Side-chain choices for a minibinder against a DUF7674 protein

A helical glutamate, met by binder tyrosines and a lysine, stands out at the binding site of this DUF7674 domain-containing protein from Actinomycetes. Beside it runs a patch of alanines.

Target sequence: MIISRAPVGAPSWWPDLLRGNGILADRDGRELAAWTALAGPAAEFPLALRLAALARALAAHLSEVDVEHRRRLFEILERVFVTGSEYDAAAVATGFFEALLNAWDRGFPLRAVWSQLGPESRAYCLAWNELSGMDSPEWMYEGDVGR

Starting minibinder, 77 residues: MSEREKRVYYALYTALALAPSEEAIELLESLIAFYKENGKIEVEPENIKIIKEAIEDLRENGFERDADVIELHVEVV

Predicted starting complex, target first:
């Protein structure tokens, strides 16, 4: 299997993403080790795959992730959507949020974290529901169209 | 870029990040540039195998929706 181009090294915002999220940092370390074993020490871990694994870890361990550290995680991801490189924004979109939506399909309580998603993050999730032919529940339209 | 255009654009970038060969990298870079300018994915007949391999690589890596998005928008010219 040929692993293609990825940005060199973890992005500058990666340490802040994991700060205070010990369970997520542990799972990320295991994912990186698994990647390194598969692809070799010189191969970069594609950010989209790394963020997808992180979203799955969040979904699996939500109760173990502090609310304030979780809020910061979503704020960083929103900032990447708005001001990050095209590579980083794409990885946040298709890697992290697609994996989070897949977890939702399997029972992850997305509603519990929805208020912490920023506007661009919410817009992406709504757009992917539309692409999939799914009706988005009313709570995904926070800002209350139906007052 | 509209939200719909961003979905296609981000799918192309994800395919590029995971591309299975140098030929796929070169093709996807050109397709991304063309998409930015024209809002279309156009592939010449000799590149159909390469784009299909890139789409399959997306599926193998768990990016099924992104693979579907690209596949639905590819026009052979």

The structures are modeled rather than measured, so read every effect on binding as a prediction. The glutamate is target Glu86, and the binder's first helix supplies most of the interface. Each design edits the incumbent, the best binder so far, and edits carry forward only when they improve on it.

Tyr10Ile replaces a first-helix ring that lies across target Ala89, Ala90 and Ala93. The design is a far poorer predicted binder. It cannot be placed reliably on the target, which suggests that a short, branched side chain cannot cover the alanines as the broad ring does.

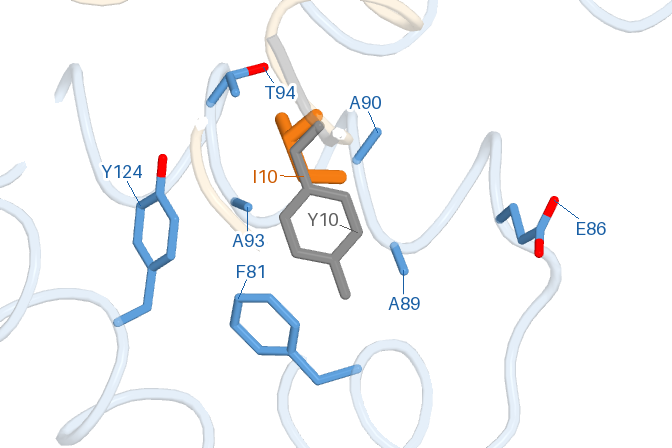
Tyr10Ile laid onto the earlier pose, with the old side chain gray, the new one orange and target residues, including Ala89, Ala90 and Ala93, blue. In every panel, a dashed line is a polar contact in that particular model; a bond that most other predictions lack is treated as absent in the text.

Ala17Glu changes a first-helix residue that touches target Tyr87. Predicted binding is about the same. The glutamate meets target Pro46 and hydrogen-bonds to Tyr87 and the backbone of Leu47 and Ala48, gains perhaps offset by the cost of stripping water from its charge.

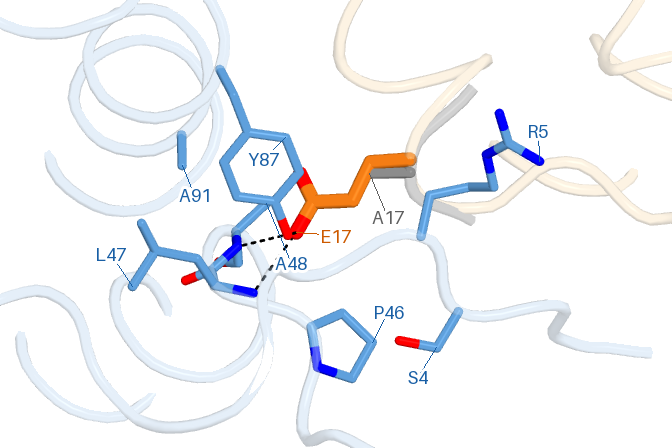
Ala17Glu with target Pro46, Leu47, Ala48 and Tyr87.

Leu18His alters the end of the first helix, where leucine rests against target Pro46 and Leu49. This is a much poorer predicted binder, with no dependable bound arrangement. A polar ring probably suits that hydrophobic patch badly.

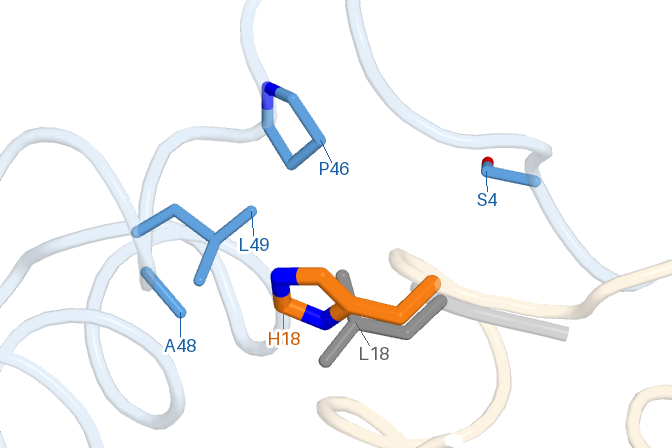
Leu18His with target Pro46, Ala48 and Leu49.

Ala19Asn+Val69Ile changes a loop residue that grazes target Ile3 and a fourth-helix residue that grazes target Leu131. The result is a comparable predicted binder. Asn19 only brushes target Glu44 and Ile69 has no lasting partner, so both positions seem peripheral.

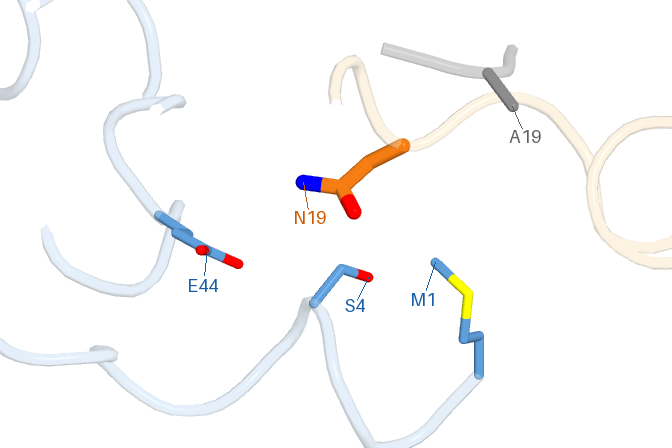
Ala19Asn, with the old binder laid onto the new pose, beside target Met1, Ser4 and Glu44.

Leu18Val+Glu64Gln edits the leucine against target Pro46 and Leu49, plus a fourth-helix glutamate with no regular contact. Predicted binding hardly moves. Valine keeps both partners and Gln64 stays uninvolved, so a smaller aliphatic group appears sufficient at position 18.

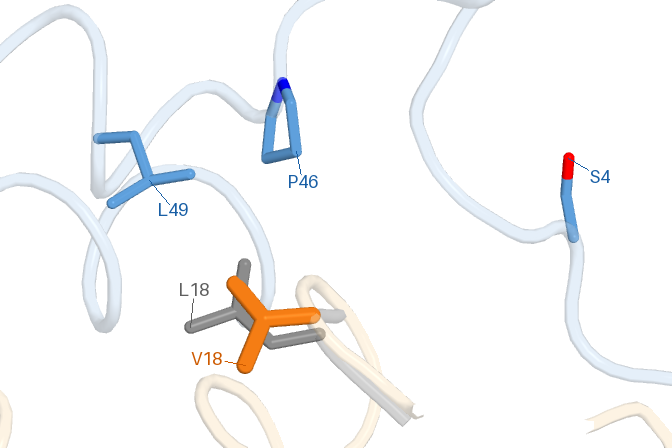
Leu18Val with target Ser4, Pro46 and Leu49.

Thr14Tyr replaces a first-helix threonine that sits against target Thr94 and hydrogen-bonds to it. A far poorer predicted binder results. Its placement is uncertain, but the large ring probably crowds this close approach and sacrifices the bond.

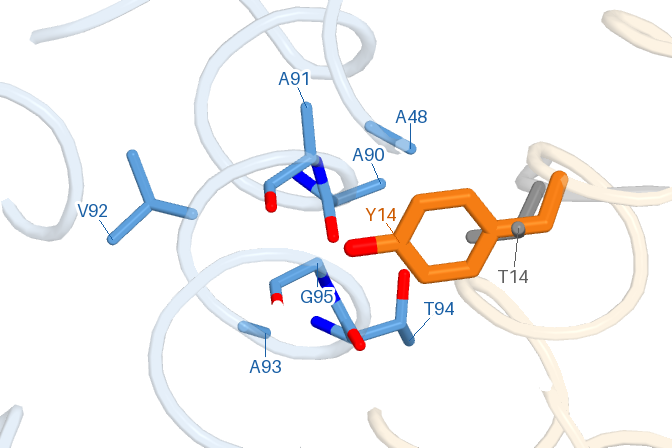
Thr14Tyr laid onto the earlier pose, with target Ala90, Ala91 and Thr94.

Tyr10Glu+Ile25Lys edits the ring over the target's alanines and a second-helix residue that skims target Arg5. The pair makes a much poorer predicted binder. Glu10 reaches target Ala90 and Ala93 but not Ala89, Lys25 still skims Arg5, and binder Glu3 and Lys6 lose touch with target Glu120. Charge on a nonpolar patch is a likely cause, although the edits are not separated.

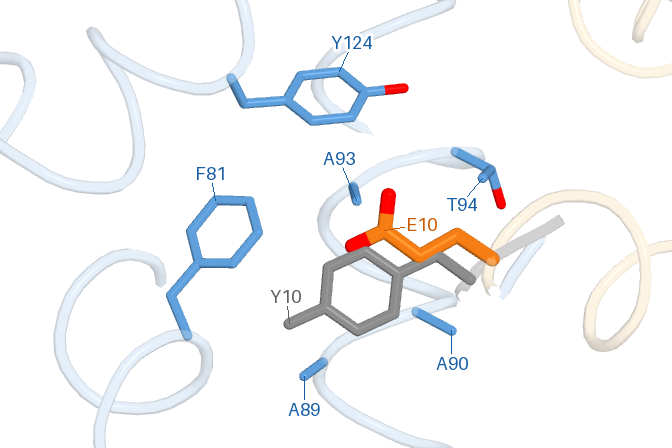
Tyr10Glu with target Ala89, Ala90 and Ala93.

Ala11Arg+Glu60Arg changes a first-helix alanine in faint contact with target Thr94 and a third-helix glutamate with no stable partner. The design is a similar predicted binder. Arg11 forms a salt bridge with target Glu98, hydrogen-bonds to Tyr124 and leans on Trp128, while binder Leu16 meets target Arg5. However, binder Thr14 and Asp66 no longer fit snugly against target Thr94, which may cancel the gains.

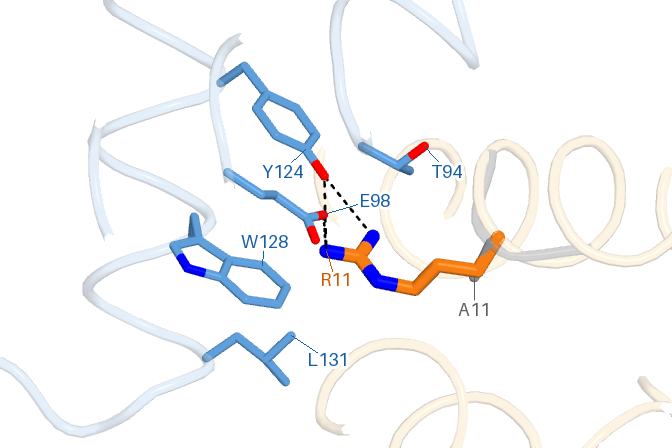
Ala11Arg with target Glu98, Tyr124 and Trp128.

Leu18Ile moves the branch in the side chain facing target Pro46 and Leu49. Predicted binding stays level. Isoleucine keeps those contacts and adds target Ile2, while binder Ala19 and Ile25 engage target Ile3. These additions bring no evident benefit, and aliphatic character seems to matter more than exact shape.

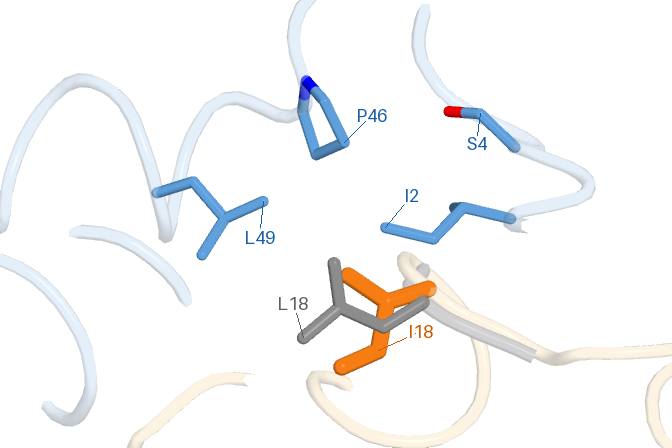
Leu18Ile with target Ile2, Pro46 and Leu49.

Lys6Ala+Tyr13Phe edits the first helix, where the lysine forms a salt bridge with target Glu120, and the tyrosine hydrogen-bonds to target Glu86 while covering Tyr87 and Ala90. This design is a poorer predicted binder. Phe13 retains the ring contacts, but both polar links vanish. Either loss, or both, could be responsible.

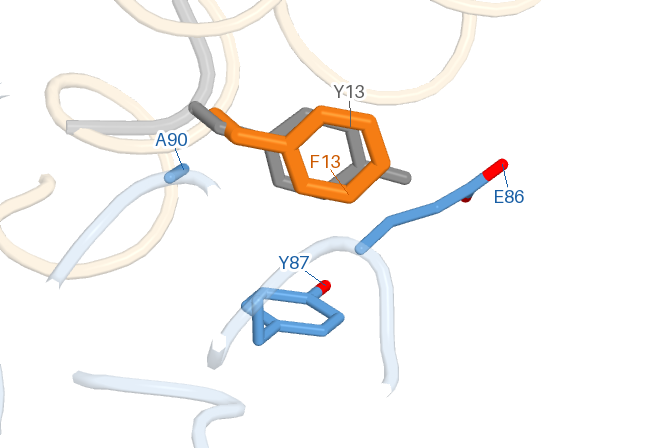
Tyr13Phe with target Glu86, Tyr87 and Ala90.

Tyr13Glu replaces that same ring beside target Glu86, Tyr87 and Ala90. It gives a far poorer predicted binder. Glu13 still touches Ala90, and binder Leu16 picks up target Arg5, but a negative charge now faces Glu86. Repulsion and the missing ring probably both contribute.

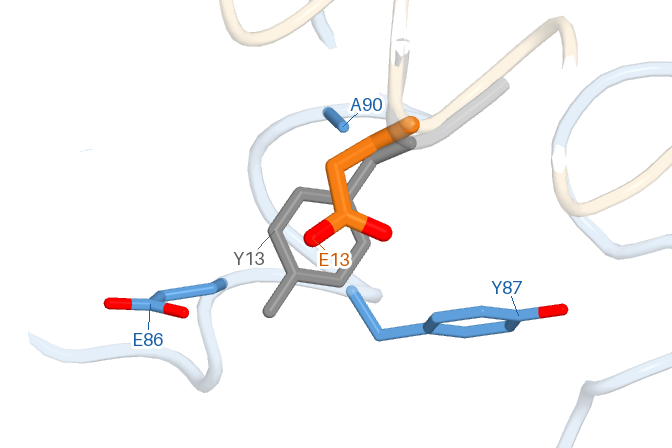
Tyr13Glu with target Glu86, Tyr87 and Ala90.

Glu3Gln changes a first-helix glutamate lying near target Glu120. The design is a better predicted binder and replaces the start as the incumbent. Gln3 hydrogen-bonds to Glu120 and touches target Ala123. An amide of nearly the same size apparently turns a repulsion into an attraction.

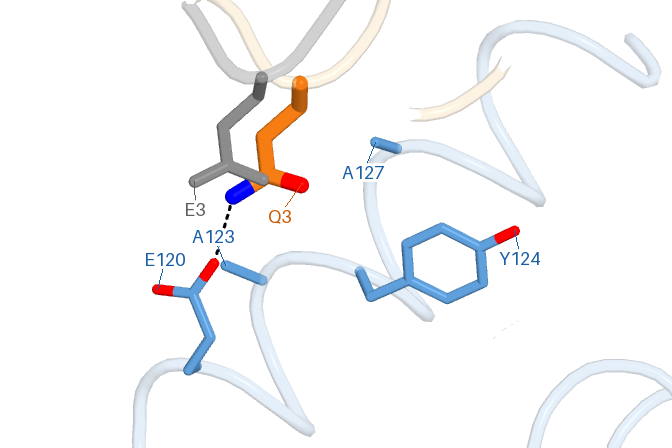
Glu3Gln with target Glu120 and Ala123.

Asp66Tyr replaces a fourth-helix aspartate that touches target Thr94 and sits near the like charge of target Glu98. The outcome is a much poorer predicted binder. Tyr66 contacts both residues and hydrogen-bonds to target Glu98 and Tyr124. These contacts look favorable and do not explain the decline.

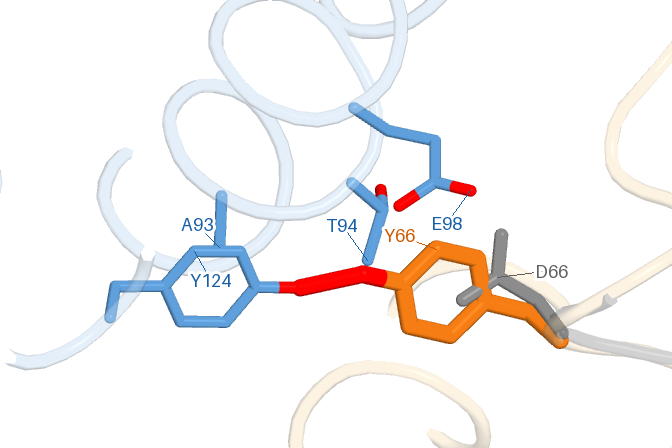
Asp66Tyr with target Thr94, Glu98 and Tyr124.

Ala17Met lengthens a side chain that has no persistent contact in the incumbent's model. This yields a better predicted binder, which becomes the incumbent. Methionine reaches target Ala48, Tyr87, Ala90 and Ala91. Covering that largely nonpolar surface seems to outweigh losing binder Tyr10's contact with target Phe81 and binder Glu22's salt bridge with target Arg5.

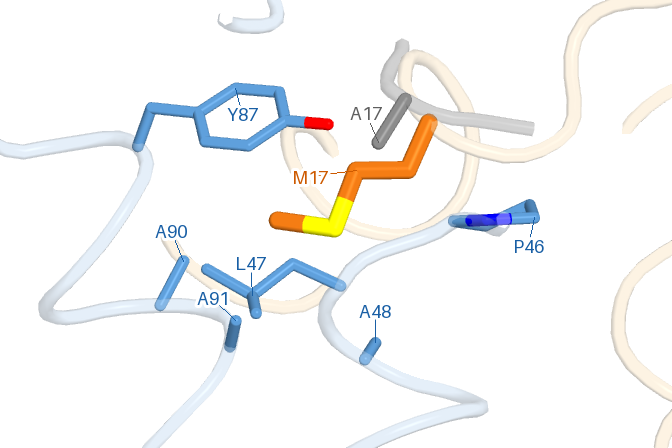
Ala17Met with target Ala48, Tyr87, Ala90 and Ala91.

Met17Leu exchanges the methionine lying among those alanines and target Tyr87 for another hydrophobic residue. It is a far poorer predicted binder. Only the Tyr87 contact survives, perhaps because branched leucine cannot follow the path of a slender, flexible chain.

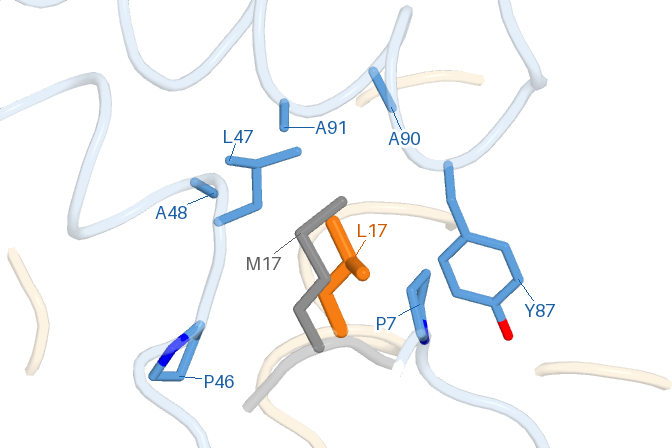
Met17Leu with target Ala48, Tyr87, Ala90 and Ala91.

Arg7Ile+Met17Glu changes the same methionine and a first-helix arginine that, in the incumbent, touches target Leu131. Together they make a better predicted binder, and both carry forward. Ile7 nestles among target Tyr124, Ala127, Trp128 and Leu131, while Glu17 hydrogen-bonds to target Tyr87 and the backbone of Leu47 and Ala48. Other contacts shift, with binder Tyr10 regaining target Phe81 and binder Tyr13 losing target Tyr87. Glutamate at 17 makes little difference in the starting binder, hinting that the isoleucine's hydrophobic fit matters, but neither edit is tested alone here.

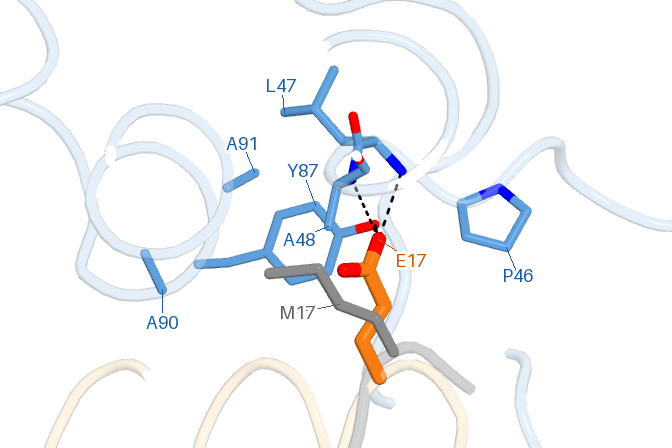
Met17Glu with target Pro46, Leu47, Ala48 and Tyr87.

Arg4Glu+Ser21Thr edits a first-helix arginine against target Leu131 and a loop serine with no consistent partner. The design is an equivalent predicted binder. Glu4 lies near target Glu130 and Thr21 remains free. Surrounding water may soften the meeting of like charges.

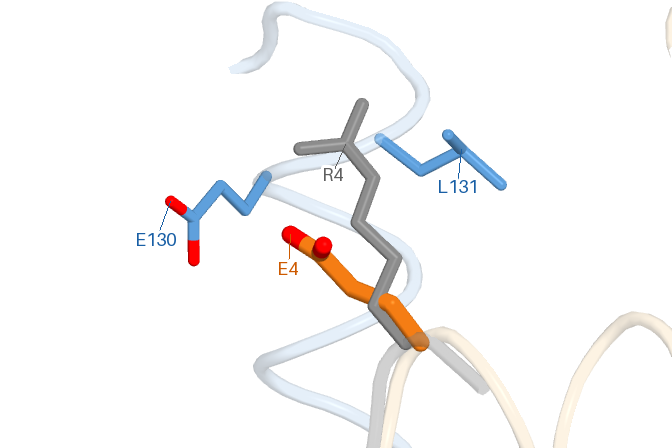
Arg4Glu with target Glu130 and Leu131.

Lys36Arg changes the second-helix lysine that forms a salt bridge with target Glu86. Predicted binding is essentially unchanged. Arginine preserves the bridge, so either positive side chain appears to serve.

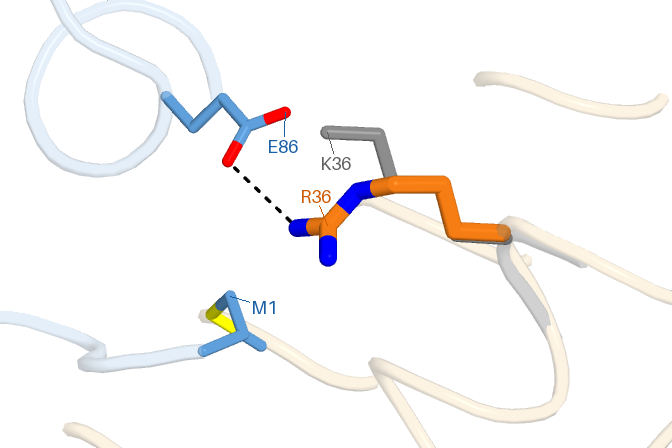
Lys36Arg with target Met1 and Glu86.

The best design overall carries Glu3Gln+Arg7Ile+Ala17Glu. It is a far better predicted binder than the start, and its interface is modeled with confidence.

Final sequence: MSQREKIVYYALYTALELAPSEEAIELLESLIAFYKENGKIEVEPENIKIIKEAIEDLRENGFERDADVIELHVEVV

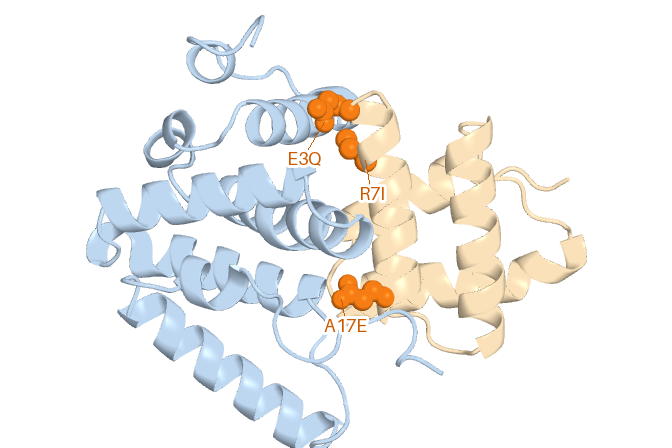
The final complex, with the target pale blue, the binder pale orange and side chains that differ from the start as orange spheres.

For this target, the predictions favor a binder whose first helix lays Tyr10 over the alanine patch, offers Tyr13 to target Glu86 and fits the compact Thr14 against target Thr94. Position 18 suits leucine, valine or isoleucine. Near target Glu120, they favor neutral Gln3 alongside positive Lys6, while either lysine or arginine at 36 can pair with target Glu86. Position 17 does best with a long chain unbranched near its base: methionine against the alanines, or glutamate bonding to the target's loop when accompanied by Ile7 in the hydrophobic cluster around target Trp128. Binder Tyr9, Glu29, Phe63 and Arg65 also contact the target, though their preferences are untested.

The predictions disfavor replacing the rings at 10 and 13 with nonaromatic groups, pointing acids at target Glu86 or Glu120, and placing tyrosine at 14 or 66, leucine at 17 or histidine at 18. They favor side chains matched to the local shape and charge, and extra contacts alone do not ensure a better predicted binder.